Researcher: The target is a Streptomyces acetyltransferase of the GNAT family.

Target sequence: MTPVLHTERLTFRPYRPEDEDVFVALLRDEEVCRWMGQERVPEADLRTLFRAILTDVYPQHRFDVWGLWREEVYVGHAEVKKTGNADGHELITALAPQYWGRGLGTEVVRGLLRHAADNLGRKEAYGMVGADNTASLAMCRRLGFRHVRDVVGDDGTVTRLVVIPTTDPD

Starting minibinder: MRFFRLRNMSKERFYRKVEEFFEHYPNEEAKEVLENIDFEEIKNMSLSELVDFFREKFKDLPSEVVAAILRFLYYLAFNP

Modelled complex:
């Protein structure tokens, strides 16, 4: 059910069993964790989650999730899923650090926006970014996201809910 | 994907997530297990530890009930 997508330089492909190691390596990377605003989790947890993508998320169509590929080279991870923080879908992206600064993050978000518009019928898409994650917030501003409100977690952490139209402004 | 640990979640939010999940994916026996679980006992476990814990503690329940519990844990990990 998660479709293959294409952008200028990337293929968004549903994960296969052989992708487990690259998924784990990406999401255990310290710079990637910092970018995502997440603490680094045990390797076993990531393997459990990866296998749950294959055995639960895809068969039950819970949400869309892809590996991002530049030809045969794994460059990152992407998701589009419903959020409890708005009536809509949240975009989640992560790229390996060696691919930062090349416009690929923008390219991924635009590919996800086309998917949300064309395949999910959504006029807007959301992001959740830690209020102290200035780099991620700057990227969101450059992409055209607008701040909606702050969300305060159970532990007092503040996350910014941001929104962008799925169509135009290109 | 925002990976979380239960220790960052209130007990009230945990039980709200149980209600939310089983409203959409009914399994009364699995729901009852999760509603009666001692949250303080599990809150410091990692995801893989939780999976092992529920498999072992409830191994005498039907396999579909244990599977429903595990699917809830995945739901939490993807929707904290």
């Amino acid at each position: 059910m998660t479709p293959v997508l294409h952008t200028e330089r990337l293929t968004f492909r549903p994960y296969r069993p052989e992708d487990e190691d690259v998924f784990v390596a990406l999401l255990r990377d310290e710079e990637v964790c910092r970018w995502m605003g997440q603490e680094r989790v045990p390797e076993a947890d990531l393997r459990t989650l990866f296998r749950a993508i294959l055995t639960d998320v895809y068969p039950q169509h819970r949400f869309d999730v892809w590996g991002l590929w530049r030809e045969e080279v794994y460059v990152g991870h992407a998701e589009v899923k419903k959020t409890g923080n708005a009536d809509g879908h949240e975009l989640i992206t992560a790229l390996a650090p060696q691919y930062w600064g090349r416009g690929l993050g923008t390219e991924v978000v635009r590919g996800l926006l086309r998917h949300a518009a064309d395949n999910l019928g959504r006029k807007e898409a959301y992001g959740m970014v830690g209020a102290d994650n200035t780099a991620s917030l700057a990227m969101c501003r450059r992409l055209g996201f607008r701040h909606v409100r702050d969300v305060v977690g159970d532990d007092g952490t503040v996350t910014r809910l941001v929104v962008i139209p799925t169509t135009d402004p290109d | 994907m925002r990976f979380f640990r239960l220790r960052n979640m209130s007990k009230e939010r945990f039980y709200r997530k149980v209600e939310e999940f089983f409203e959409h994916y009914p399994n009364e026996e699995a729901k009852e297990v999760l509603e009666n679980i001692d949250f303080e006992e599990i809150k410091n476990m990692s995801l893989s530890e939780l999976v092992d814990f529920f498999r072992e503690k409830f191994k005498d329940l039907p396999s579909e009930v244990v599977a429903a519990i595990l699917r809830f844990l995945y739901y939490l990990a993807f929707n904290p």

Modeller: Every structure and binding outcome here is predicted, not measured.

Researcher: Binder loop residue F3 lies against target L27, Q38, V41, L46 and L49, with a backbone hydrogen bond to Q38. Is F3W predicted to be a weaker or stronger partner?

Modeller: Apparently neither. Tryptophan keeps the same contacts, so the larger ring seems to fit without adding anything. The starting design remains our template, the best so far.

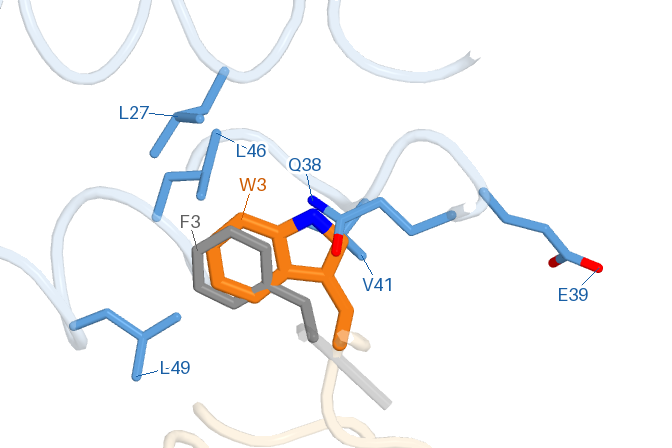
F3W near target L27, Q38, V41, L46 and L49, with the old side chain gray, the new one orange and target residues blue. Only one of the repeated predictions is pictured each time, with dashes for its possible hydrogen bonds; some don't hold up in repeat predictions, and the text doesn't count them.

Researcher: Binder M9, also in a loop, grazes target D154. Is the predicted effect of M9T positive, negative or null?

Modeller: Null. Threonine makes equally faint contact, and the template keeps methionine.

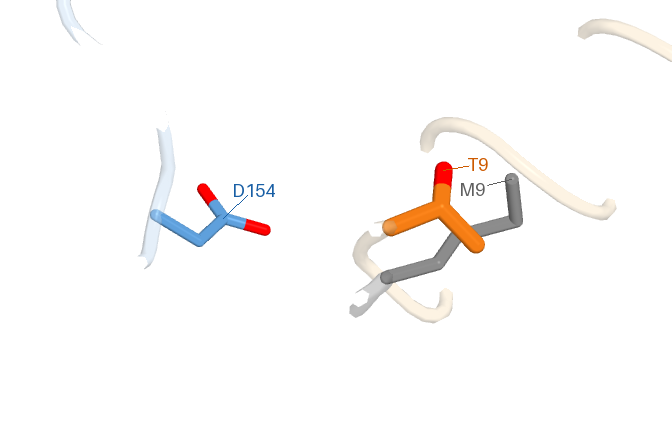
M9T beside target D154.

Researcher: Y74, in the binder's fifth helix, rests against target A52 and D56. Does Y74E gain or lose predicted affinity?

Modeller: It loses affinity, so tyrosine stays. Glutamate reaches the same residues but puts a negative charge beside target D56, and the two probably repel.

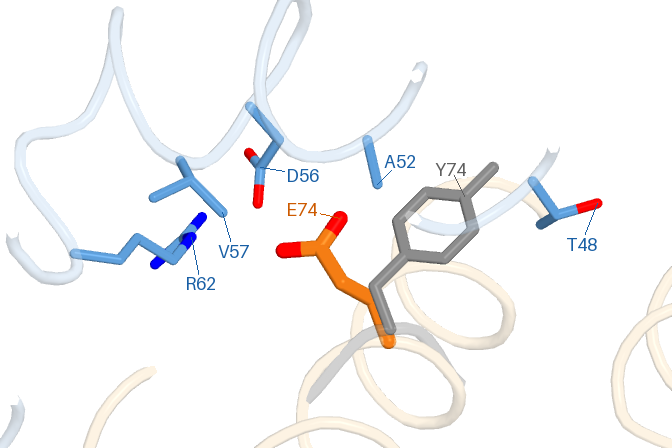
Y74E with target T48, A52, D56, V57 and R62.

Researcher: Binder loop residue S46 hydrogen-bonds to target D45. How does predicted affinity change with S46G?

Modeller: It rises, and this mutant becomes the template. Glycine hardly contacts target D45, and binder S48 also loses a hydrogen bond to that residue, so the contacts don't explain the gain. Glycine's backbone freedom may suit the turn into the fourth helix.

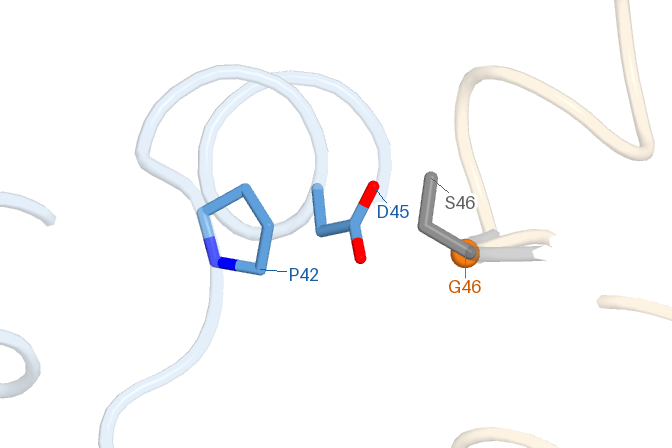
S46G near target P42 and D45.

Researcher: Binder H24 and K31, in the first and second helices, have no lasting target contact. Do H24E and K31Y together make a weaker or stronger partner?

Modeller: Neither, by prediction. Both replacements stay clear of the interface, and neither is kept.

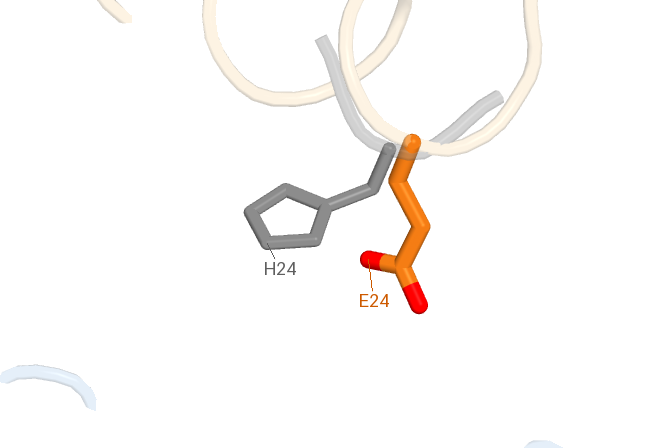
H24E, with no target residue near enough to draw.

Researcher: In the binder's N-terminal loop, R5 forms a salt bridge with target E39 and a hydrogen bond to the backbone of R40. Binder N8 brushes target D154 and D155. What is the computed effect of R5F with N8K?

Modeller: Positive, and both enter the template. F5 lies against target E39 and V41, while K8 takes up a salt bridge to E39 and touches D155. The pair plausibly adds nonpolar contact while preserving the charge pairing, though this mutant can't apportion the credit.

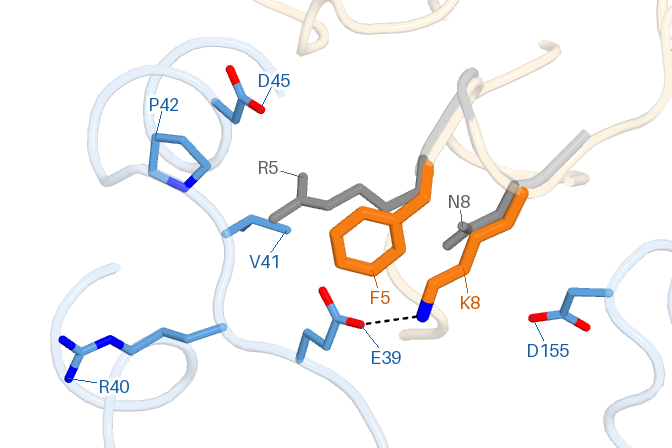
R5F and N8K among target E39, R40, V41, P42, D45 and D155.

Researcher: Binder F3 now contacts target L27, C33, M36, Q38, V41 and L46, and still has its backbone bond to Q38. Does F3E gain or lose against the template?

Modeller: It gains predicted affinity and becomes the template. Glutamate gives up the hydrophobic contacts, but holds on to target Q38 and hydrogen-bonds to the backbone of E39. Binder M1 now reaches target L49, and binder F5 reaches target P42. The new bond and a resettled loop may outweigh the lost ring.

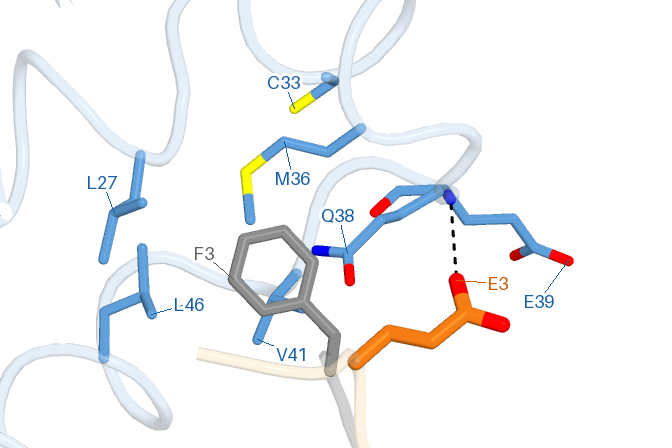
F3E with target L27, C33, M36, Q38, E39, V41 and L46.

Researcher: L34, in the binder's second helix, makes no consistent target contact. Describe the predicted change with L34M.

Modeller: Affinity holds steady in the model. Methionine doesn't engage the target either, and leucine stays.

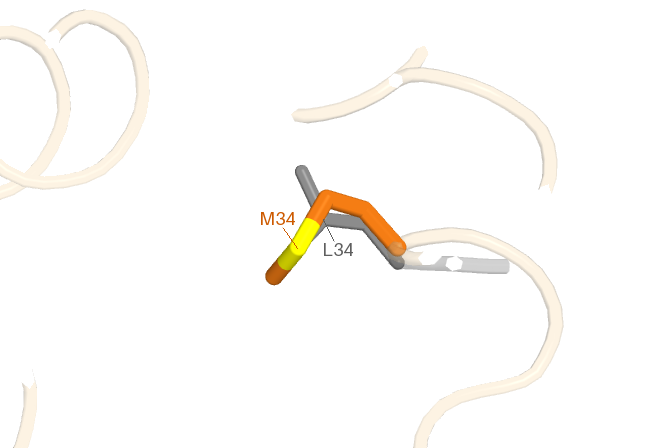
L34M, with no target residue within drawing range.

Researcher: P80, the binder's C-terminal residue, also lacks a stable contact. Is P80Q expected to bind more weakly or more strongly?

Modeller: More weakly, it appears, so proline stays. Glutamine finds no partner, while far along the chain binder F5 loses target P42 and binder E3 sits near the like charge of target E39. Proline's rigidity might steady the pose, but no direct contact explains the drop.

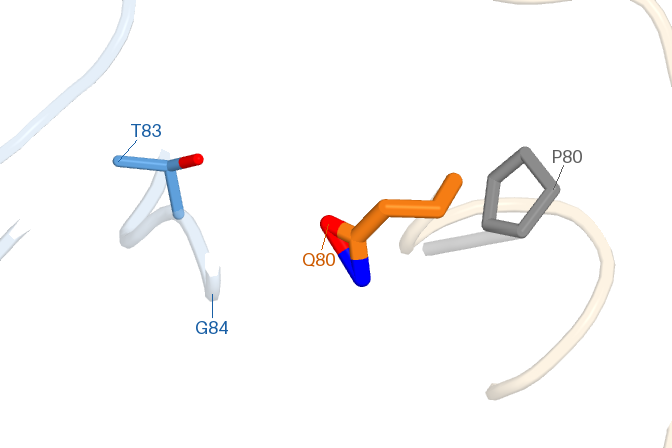
P80Q near target T83 and G84.

Researcher: Binder E3 contacts target Q38 and hydrogen-bonds to the backbone of E39. Is the modelled effect of E3V positive, negative or null?

Modeller: Negative, so glutamate is retained. Valine keeps the backbone bond to target Q38 and touches V41, but the bond to E39 disappears, as does binder F5's contact with target P42. With tryptophan no better than phenylalanine earlier, this position seems to reward a well-placed polar group over hydrophobic bulk.

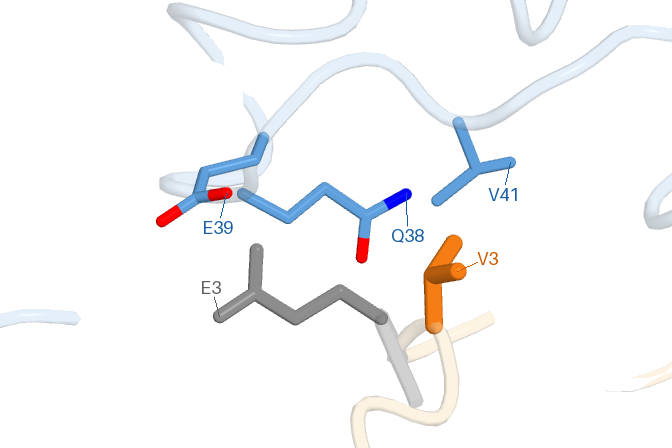
E3V beside target Q38, E39 and V41.

Researcher: K11, in the binder's first helix, has no steady partner on the target. Does K11E gain or lose predicted affinity?

Modeller: Neither; it is conserved, and the template is unchanged. Glutamate stays off the interface. A salt bridge appears between binder R71 and target D56, with no evident benefit.

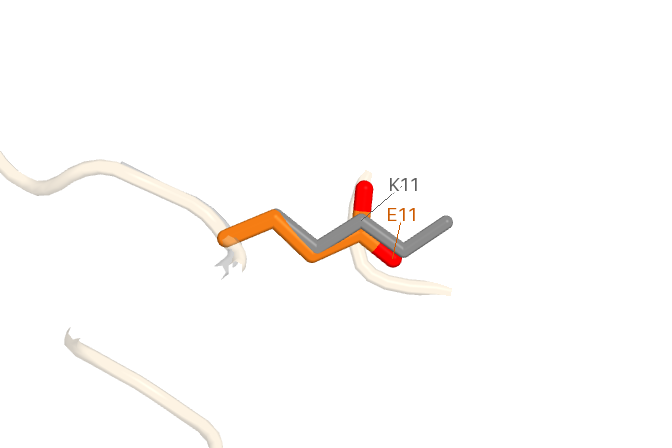
K11E, with no target residue close enough to show.

Researcher: Binder E35, in the second helix, doesn't engage the target. What happens to predicted affinity with E35R?

Modeller: It falls, and glutamate stays. Arginine makes no lasting contact either, so the interface offers no explanation. Reversing the charge might disturb the binder's own fold.

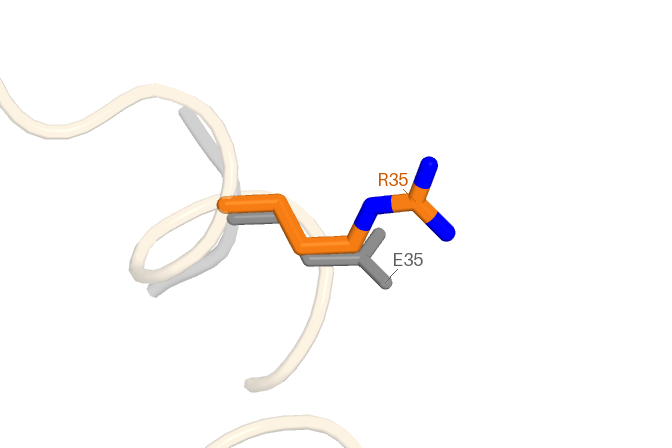
E35R, with no target residue nearby to draw.

Researcher: Binder K8 forms a salt bridge with target E39. Is K8Y a weaker or stronger partner in the prediction?

Modeller: Much weaker, so lysine stays. Tyrosine hydrogen-bonds to target E39 and lies against it and D155, but cannot pair charges. Binder M1, F5 and F78 also lose contact with target L27, P42 and A52, respectively. This acidic patch probably needs a positive side chain.

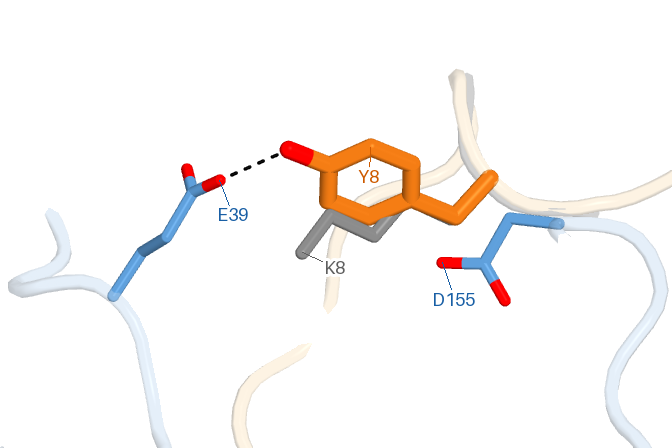
K8Y with target E39 and D155.

Researcher: Binder F5 covers target E39, V41 and P42. What is the predicted effect of F5A?

Modeller: Strongly negative, and the template keeps phenylalanine. Alanine holds none of those contacts, and binder E3 ends up near the negative charge of target E39. The ring likely anchors the loop, with a reach that a methyl group lacks.

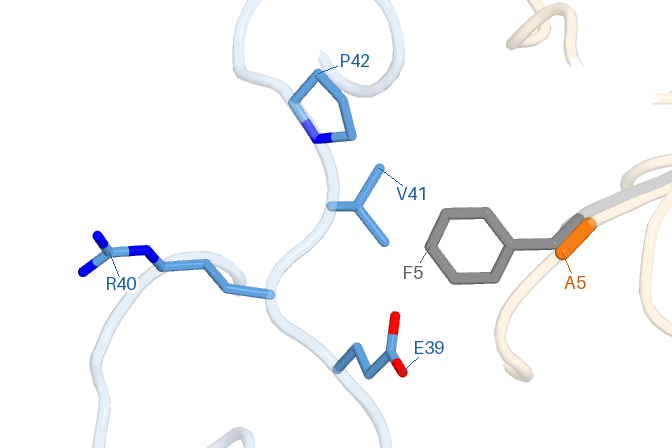
F5A near target E39, R40, V41 and P42.

Researcher: R71, in the binder's fifth helix, rests against target D56, close to the like-charged target R62. Does R71Y gain or lose?

Modeller: It loses a great deal of predicted affinity, so arginine stays. The mutant has no reliable modelled placement on the target, which leaves its contacts and the cause uncertain. Arginine's flexibility and charge may suit target D56 despite the neighbouring R62.

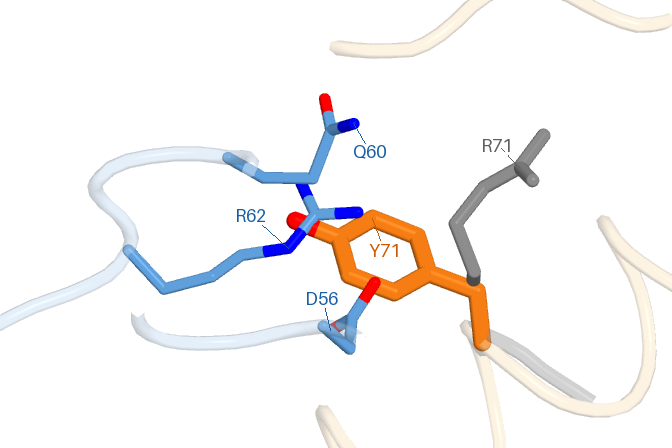
R71Y laid onto the earlier design's pose, with target D56, Q60 and R62.

Researcher: Which design is best overall?

Modeller: The template carrying F3E, R5F, N8K and S46G. It is predicted to bind far better than the starting design, with a confidently modelled interface.

Final sequence: MREFFLRKMSKERFYRKVEEFFEHYPNEEAKEVLENIDFEEIKNMGLSELVDFFREKFKDLPSEVVAAILRFLYYLAFNP

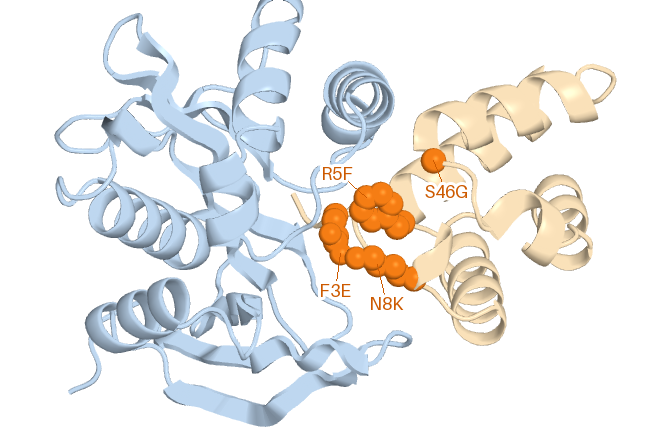
The whole final complex, with the target pale blue, the binder pale orange and side chains that differ from the start as orange spheres.

Researcher: What does this target want from a binder?

Modeller: The predictions favor an N-terminal loop running along target Q38 to P42. That means glutamate at binder position 3 to hydrogen-bond with the target backbone, a large ring at 5 to cover V41 and P42, and a positive charge at 8 to pair with E39. They also favor glycine at binder 46, and keeping arginine at 71 and tyrosine at 74 beside target D56.

Other binder residues contribute contacts but go untested. M1, L47 and F78 supply hydrophobic side chains around target L49, R2 and R7 pair with target E90 and E39, and S10 hydrogen-bonds to target D154.

In the binder, the predictions argue against valine at 3, a small side chain at 5, tyrosine at 8 or 71, and an acid at 74. Mutations at positions without target contact bring no predicted gain here, and E35R and P80Q suggest they can still cost affinity.